# A minibinder along the edge of a UPF0260 protein

The starting design was a 66-residue minibinder that laid its first strand beside a strand of its target, the UPF0260 protein G3T16_19990 from Kineobactrum salinum.

Target: MPEWWEQPLETLTQTQWEALCDGCGRCCLQKLEDEDSGELYFTRVHCRYLDAQACRCTAYTQRTRLVPDCIELRADDTTAMDWLPATCAYRLRARGQPLPSWHPLRTGDAQSVHEAGISVRGRVISDEHVHPDSYDEHIISWVK

Starting binder: QPRRYFRPVMYLRFETPEGTYVAKTFKGYPRRNERERREILEIYEKFKNNPGFEKYKEYFERILSQ

Here is the predicted structure of the unmutated complex.
């Protein structure tokens, strides 16, 4: 009796697709590339449209217009999945990996992602207050 | 030792006649970094008339005009 979130991504309804998000807010963090290695690093600097306490986008329906590089994922976006944080449900499921035990779908509790220490809640600074030239001072190790 | 250099990135994803274009490029002020400016300009010139690129067009034009 597999759960619906264990089914192939292309079979999910739009409502199921949206419910797969764990609410961590990690994908809304500004990212840097090491010029020499090409390796991706996350920062604690979040998109100004992220409500960092709720870990929800305040401009969700307009996000691709307001933030052009905000990716509207589709089930077949295999390359873009590699750019998501390692704990992201979309990335995990695209790779056939199980949802973590703290995922709200598994716990029945939307707060479990925060209580497990996964979300960005309380650990981030809005990009309204940080110049892009200074993002490298904000690189973090707790998001991969 | 040489300083490590980090650059802000943006992700592009849009449809073209040849398929879905997916790429990582720079975001930021192009006159500070000639390599990044050249890359941004090359992407803009290649795709500026592509309907799928329209959502990025205003951003690229603003950056390139600075």
């Amino acid at each position: 009796m597999p759960e619906w979130w264990e089914q192939p991504l292309e079979t999910l309804t739009q409502t199921q697709w949206e419910a797969l998000c764990d609410g961590c807010g990690r994908c809304c963090l500004q990212k840097l590339e090491d010029e020499d290695s090409g390796e991706l690093y996350f920062t604690r600097v979040h998109c100004r449209y992220l409500d960092a306490q709720a870990c929800r986008c305040t401009a969700y329906t307009q996000r691709t217009r307001l933030v052009p590089d905000c990716i509207e994922l589709r089930a077949d976006d295999t390359t873009a999945m590699d750019w998501l944080p390692a704990t992201c449900a979309y990335r995990l499921r695209a790779r056939g990996q199980p949802l973590p035990s703290w995922h709200p779908l598994r716990t029945g509790d939307a707060q479990s992602v925060h209580e497990a220490g996964i979300s960005v809640r309380g650990r981030v600074i809005s990009d309204e207050h940080v110049h892009p030239d200074s993002y490298d001072e904000h690189i973090i190790s707790w998001v991969k | 030792q040489p300083r490590r250099y980090f650059r802000p990135v943006m992700y592009l994803r849009f449809e073209t006649p040849e398929g879905t274009y997916v790429a990582k490029t720079f975001k930021g002020y192009p006159r500070r970094n000639e390599r990044e400016r050249r890359e941004i300009l090359e992407i803009y010139e290649k795709f500026k008339n592509n309907p799928g690129f329209e959502k990025y067009k205003e951003y690229f034009e603003r950056i390139l005009s600075q």

The binder's R7 and V9 formed backbone hydrogen bonds with the target's E33 and K31. Around this pairing, the binder placed basic side chains against a largely acidic surface and rested F6 on a partly hydrophobic patch.

The structures are models, and every gain, loss or tie in binding was computed rather than measured. Each step mutated the template, meaning the best design up to that point.

## Around the target's D69

Step 1 was M10K + R32K. The binder's M10 lay against the target's D69, while R32 had no stable partner. The pair was predicted to weaken binding, and the model could not place the binder reliably. A nearby aspartate was apparently not enough to make lysine suit position 10, though R32K may have contributed.

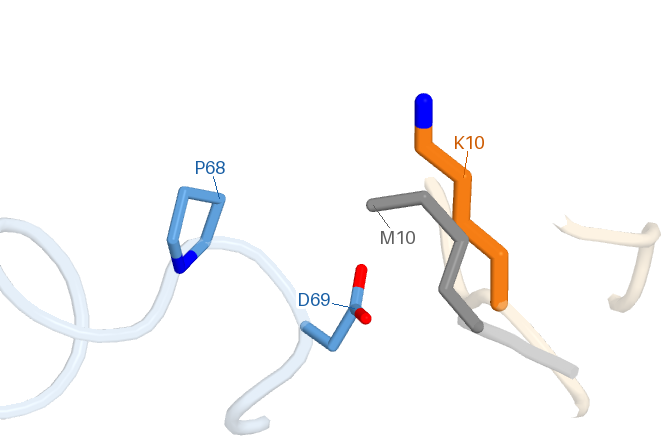
M10K is shown near the target's P68 and D69, with the old side chain gray, the new one orange and target residues blue. Each close-up shows one of several predicted models, with close polar atoms joined by dashes; the text follows the consensus of the predictions, so the two can differ.

Step 2, M10Q + E15Q + K27R, changed the same methionine, a glutamate grazing the target's R74, and a lysine bonded to the target's Q30 and D69. It too was computed to be unfavorable. With the binding mode uncertain, no new contacts could explain why.

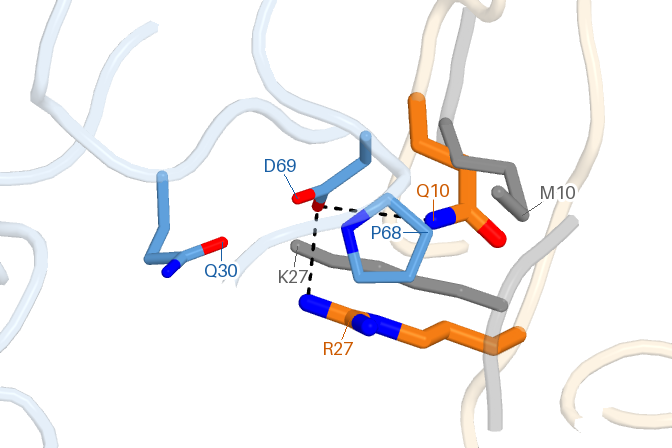
K27R and M10Q are shown with the target's Q30, P68 and D69.

Step 3 combined M10L + R32Y + Y56W, the last replacing a tyrosine that leaned on the target's P68. The set was predicted to be harmless but no improvement, so the template stayed. L10 kept the methionine's contact, W56 reached both P68 and D69, and Y32 found no partner. Leucine may have been tolerated because it preserves methionine's nonpolar character.

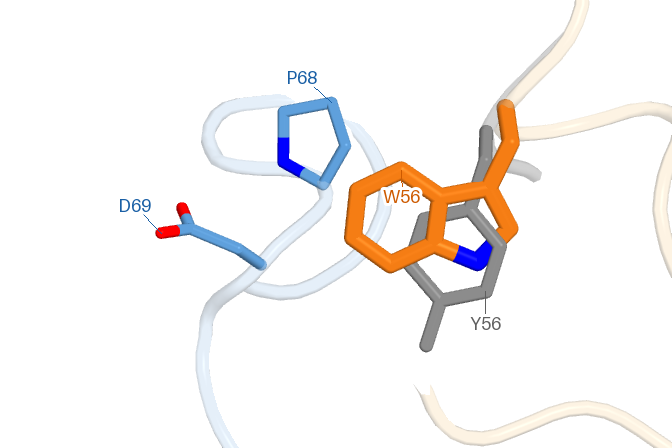
Y56W is shown beside the target's P68 and D69.

## The acidic loop and the paired strands

Step 4 was Y5R + A23G. Y5 rested on the target's E35 and shared a backbone hydrogen bond with it, while A23 only brushed the target's W83. The pair was predicted to strengthen binding and became the template. R5 kept the backbone bond and added salt bridges to the target's D34 and D36, although the binder's R4 lost its bonds to D34 and Y41. A positive charge plausibly suits this acidic run, but A23G may also have mattered.

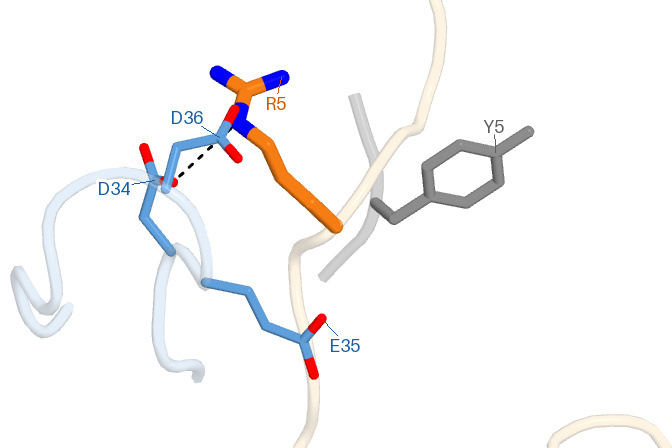
Y5R is shown with the target's D34, E35 and D36.

In step 5, G28P + R35K altered a loop glycine with no lasting contact and a helix arginine salt-bridged to the target's E35. The result was computed to be unfavorable. K35 made no stable contact, and the binder's R7 also lost its bridge to E35. Proline may have reshaped the loop, so the loss cannot be pinned on lysine.

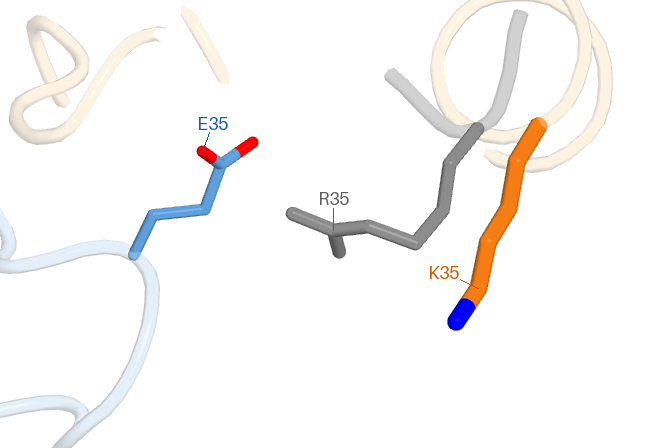
R35K is shown near the target's E35.

Step 6 introduced F6D + R7Y + T20I. On the target, F6 touched L32, D34, Y41 and I139, R7 bridged E33 and E35, and T20 hydrogen-bonded to R74. Binding was predicted to weaken. Y7 kept the backbone pairing without the salt bridges, I20 lost the hydrogen bond, and D6 put a negative charge beside the target's D34. Any of these could have cost something.

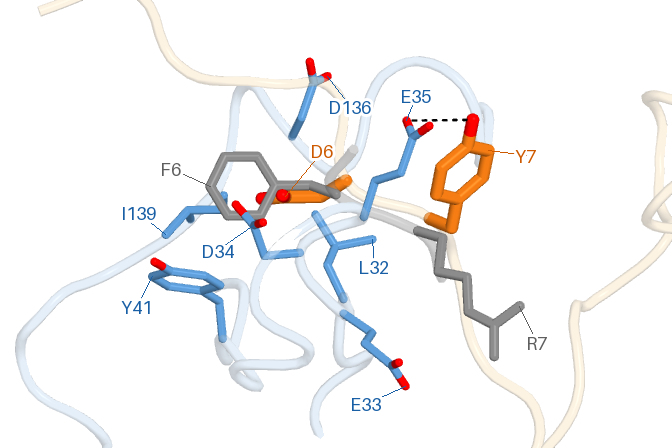
F6D and R7Y are shown along the target's L32, E33, D34, E35 and Y41.

Step 7, R3E + R5Y + R35K, replaced three arginines: R3 lay against the target's D136, R5 bridged D34 and D36, and R35 bridged E35. This was predicted to be harmful. The binder's E3 and K35 found no partners, and Y5 formed no salt bridges. Shedding positive charge against such an acidic surface is a likely cause.

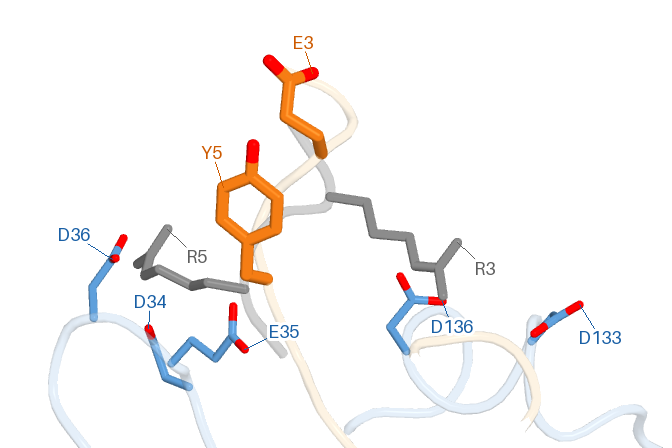
R5Y and R3E are shown near the target's D34, E35, D36 and D136.

Step 8 applied R7Y + V9W + Y11N. R7 and V9 paired with the target's strand, and Y11 touched its I71, A80 and W83. The computed effect was strongly unfavorable, leaving no trustworthy model of the complex. Tryptophan may have crowded the paired strands, while asparagine offers little to a hydrophobic patch.

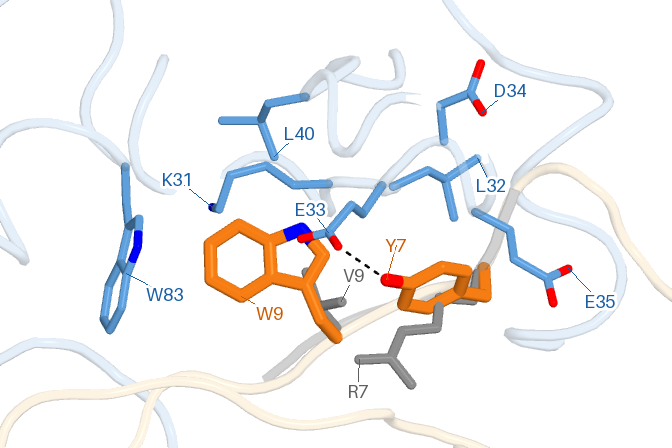
V9W and R7Y are shown against the target's K31, L32, E33 and E35.

Step 9 was F6L + N33S + E36T. F6 occupied the patch around the target's L32 and Y41, N33 had no regular partner, and the binder's E36 sat close to the like-charged target E35. The trio was predicted to strengthen binding greatly and became the template. L6 held the target's L32, D34 and Y41, while S33 and T36 both hydrogen-bonded to E35. Trading repulsion for hydrogen bonds is an appealing explanation, though no mutation was tested alone.

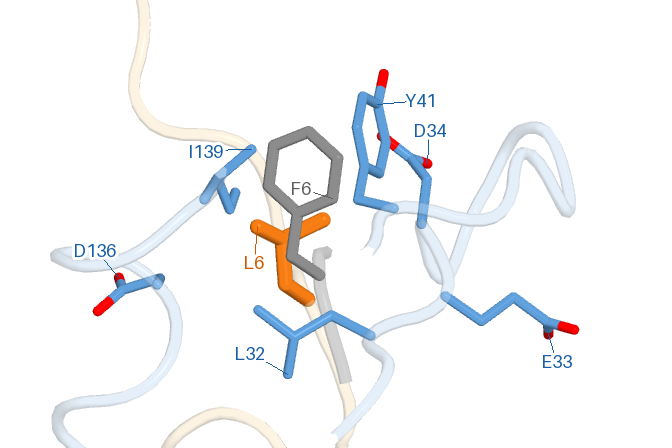
F6L is shown among the target's L32, D34, Y41 and I139.

## The second strand and its neighbors

Step 10, K24H + Y56L, changed a lysine that bridged the target's E33 and touched W83, plus the tyrosine on the target's P68. Predicted binding was essentially unchanged, and the template was kept. H24 hydrogen-bonded to E33 and stayed against W83, and L56 still met P68. Preserving those partners may have been enough.

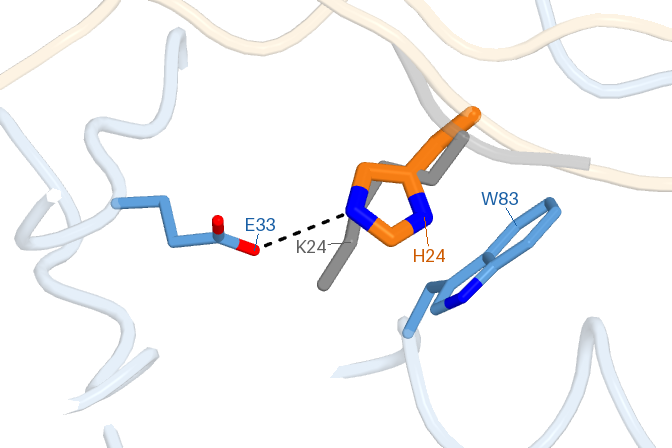
K24H is shown with the target's E33 and W83.

Step 11 made M10N + K27L + K55F. M10 touched the target's D69, K27 bonded to Q30 and D69, and K55 skimmed P68. The combination was computed to be unfavorable. N10 gained a hydrogen bond to the D69 backbone and F55 settled on the target's T64 and P68, but L27 lost both polar bonds, which perhaps outweighed the gains.

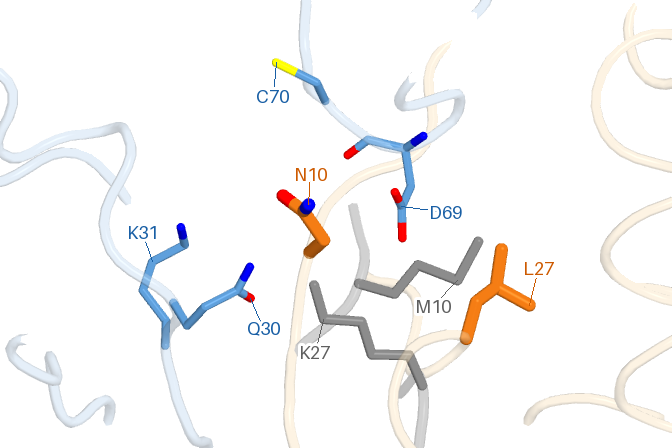
M10N and K27L are shown near the target's Q30, K31 and D69.

Step 12 was R4H + F26H + P30I. F26 lay against the target's E33, R4 lightly touched D34, Y41 and I139, and P30 grazed E35. The prediction was weaker binding. H26 added a hydrogen bond to E33, but the binder's R5 and T36 lost polar links to E35, hinting at a less favorable fit nearby.

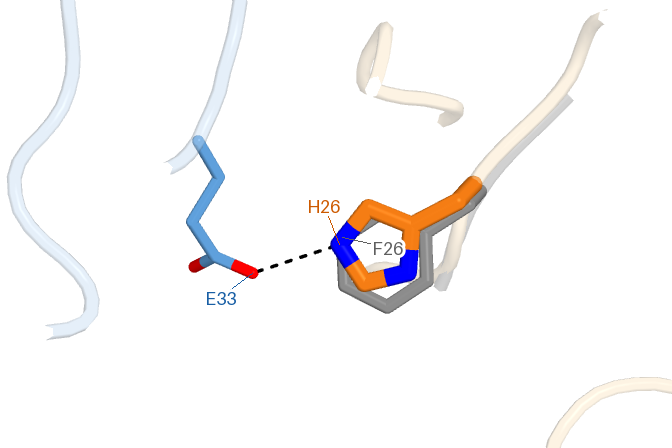
F26H is shown beside the target's E33.

In step 13, V22E + K27L + T36Y removed a valine resting on the target's W83, the lysine bonded to Q30 and D69, and the threonine bonded to E35. This was predicted to be very harmful, and the binder had no dependable placement. A carboxylate against tryptophan is one suspect, alongside the removal of two polar partners.

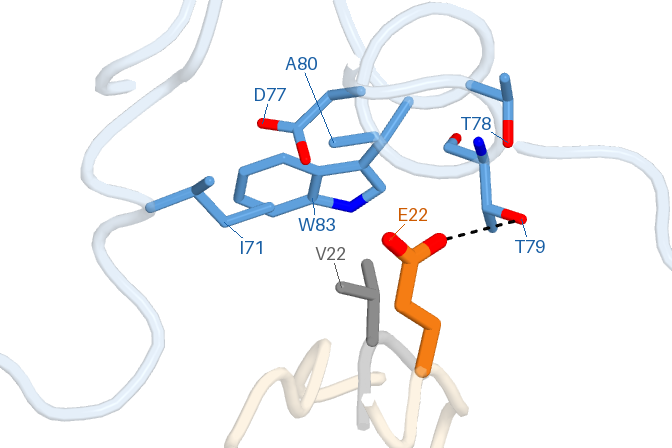
V22E is shown near the target's I71, D77, A80 and W83.

Step 14, K27L + K55Y, again changed the lysine holding the target's Q30 and D69 and the one skimming P68. It was computed to be unfavorable. Y55 hydrogen-bonded to the backbone of the target's T64 and R65, but L27 had no stable contact. Every set containing K27L fared poorly, suggesting that this lysine matters.

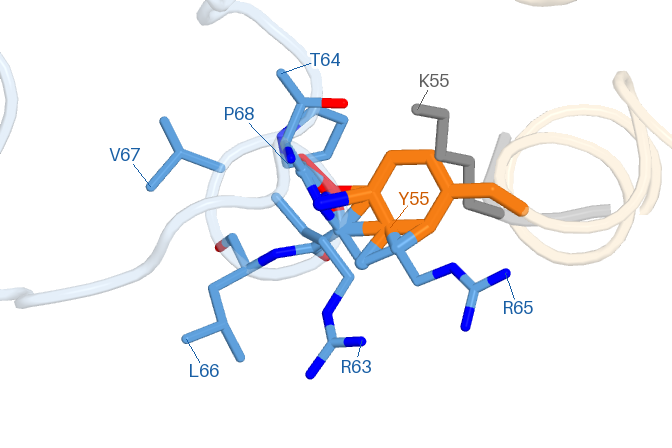
K55Y is shown along the target's T64, R65 and P68.

## The L32 and W83 patches

Step 15 combined L6A + Y11R + F26R. On the target, L6 touched L32, D34 and Y41, Y11 touched K31 and W83, and F26 touched E33. Binding was predicted to weaken sharply. R26 gained a salt bridge to E35, but A6 lost D34, R11 lost K31, and V9's backbone bond to K31 disappeared. The strand pairing seems to have loosened.

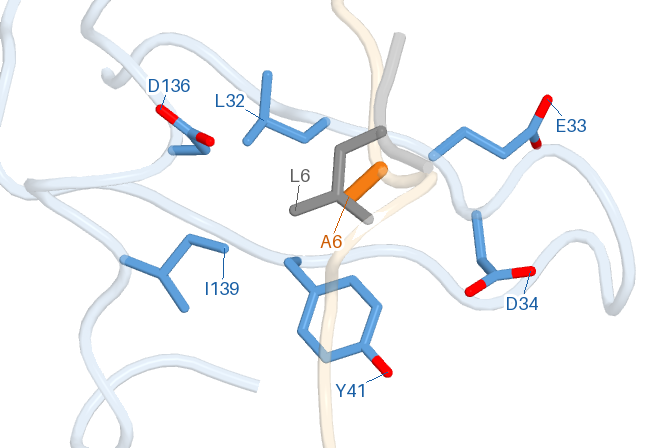
L6A is shown with the target's L32, D34 and Y41.

Step 16, G23E + T36D, replaced a glycine at the fringe of the target's W83 and the threonine bonded to its E35. The pair was computed to be highly unfavorable, with no reliable bound arrangement. Aspartate probably restored the repulsion glutamate had faced at position 36, and E23 added further negative charge.

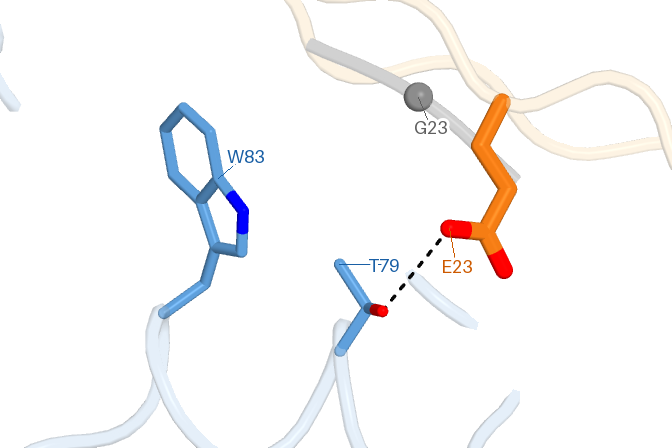
G23E is shown near the target's T79 and W83.

Step 17 was L6E + K24Q, changing the leucine on the target's L32 patch and the lysine contacting E33 and W83. A large loss of binding was predicted. E6 sat near the target's D34 and D136 and lost Y41, while Q24 hydrogen-bonded to E33 but left W83. As with F6D, charge repulsion at position 6 is a likely contributor.

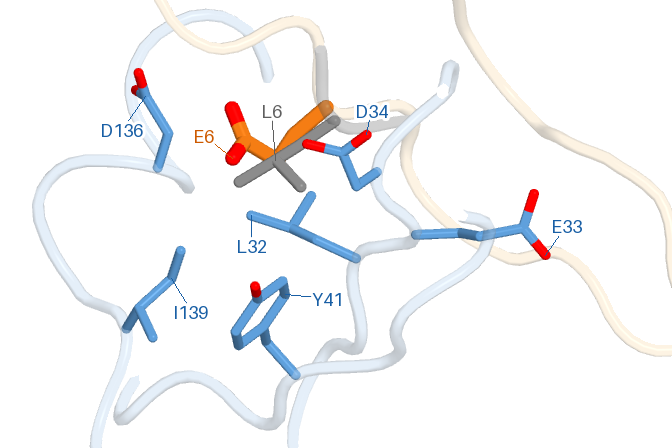
L6E is shown among the target's L32, D34, Y41 and D136.

## The loop leading into the first helix

Step 18 introduced Y29F + P30A + R35K. Y29 had no lasting contact, P30 grazed the target's E35, and R35 bonded to the E35 backbone and bridged D36. The set was predicted to be helpful and became the template. K35 kept the backbone bond but not the bridge, and neither F29 nor A30 gained a partner. Elsewhere, the binder's P8, V9 and Y11 picked up the target's P132, E33 and I71, while T36 lost its bond to E35. A subtle reseating is possible, but the contacts do not settle the cause, and R35K had also appeared in two unfavorable sets.

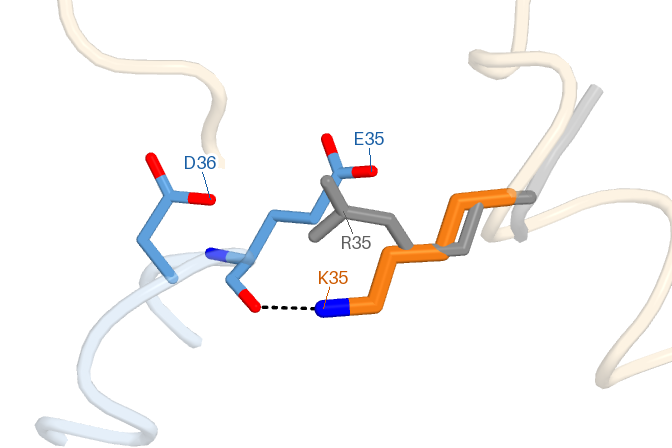
R35K is shown with the target's E35 and D36.

## The assembled interface

That template was the best design overall, carrying Y5R + F6L + A23G + Y29F + P30A + N33S + R35K + E36T. It was predicted to bind far more strongly than the start, with a confidently modelled interface.

Final binder: QPRRRLRPVMYLRFETPEGTYVGKTFKGFARRSEKTRREILEIYEKFKNNPGFEKYKEYFERILSQ

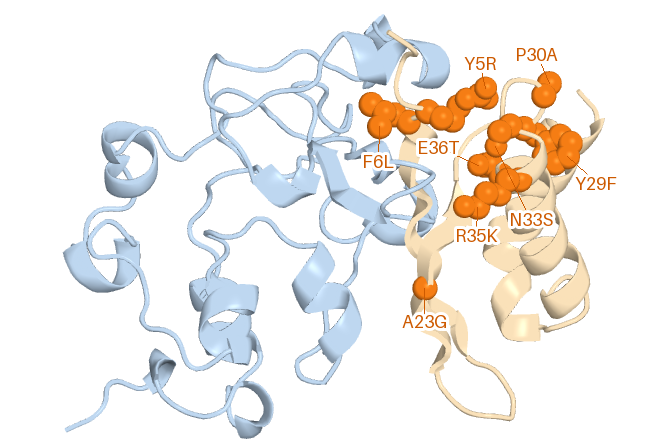
The final complex is shown with the target pale blue, the binder pale orange and side chains differing from the start as orange spheres.

The predictions favor a binder that keeps its backbone paired with the target's K31, E33 and E35 through positions 9, 7 and 5. Nonpolar contacts should flank that pairing: leucine at 6 for the target's L32 and Y41, methionine or leucine at 10, and Y11 and V22 for the W83 patch.

Around this core, they favor basic residues facing the target's acids: R5 near E35, R7 and K24 at E33, R13 at D77, K27 at D69, and R31 and R32 at D133. Small, neutral polar residues at binder positions 33 and 36 appear to suit the target's E35.

Since mutations always came in groups, the warnings are inferences too. The predictions argue against acidic side chains at binder positions 6, 22, 23 and 36, against bulk at 9, and against giving up Y11 or K27 for new contacts elsewhere.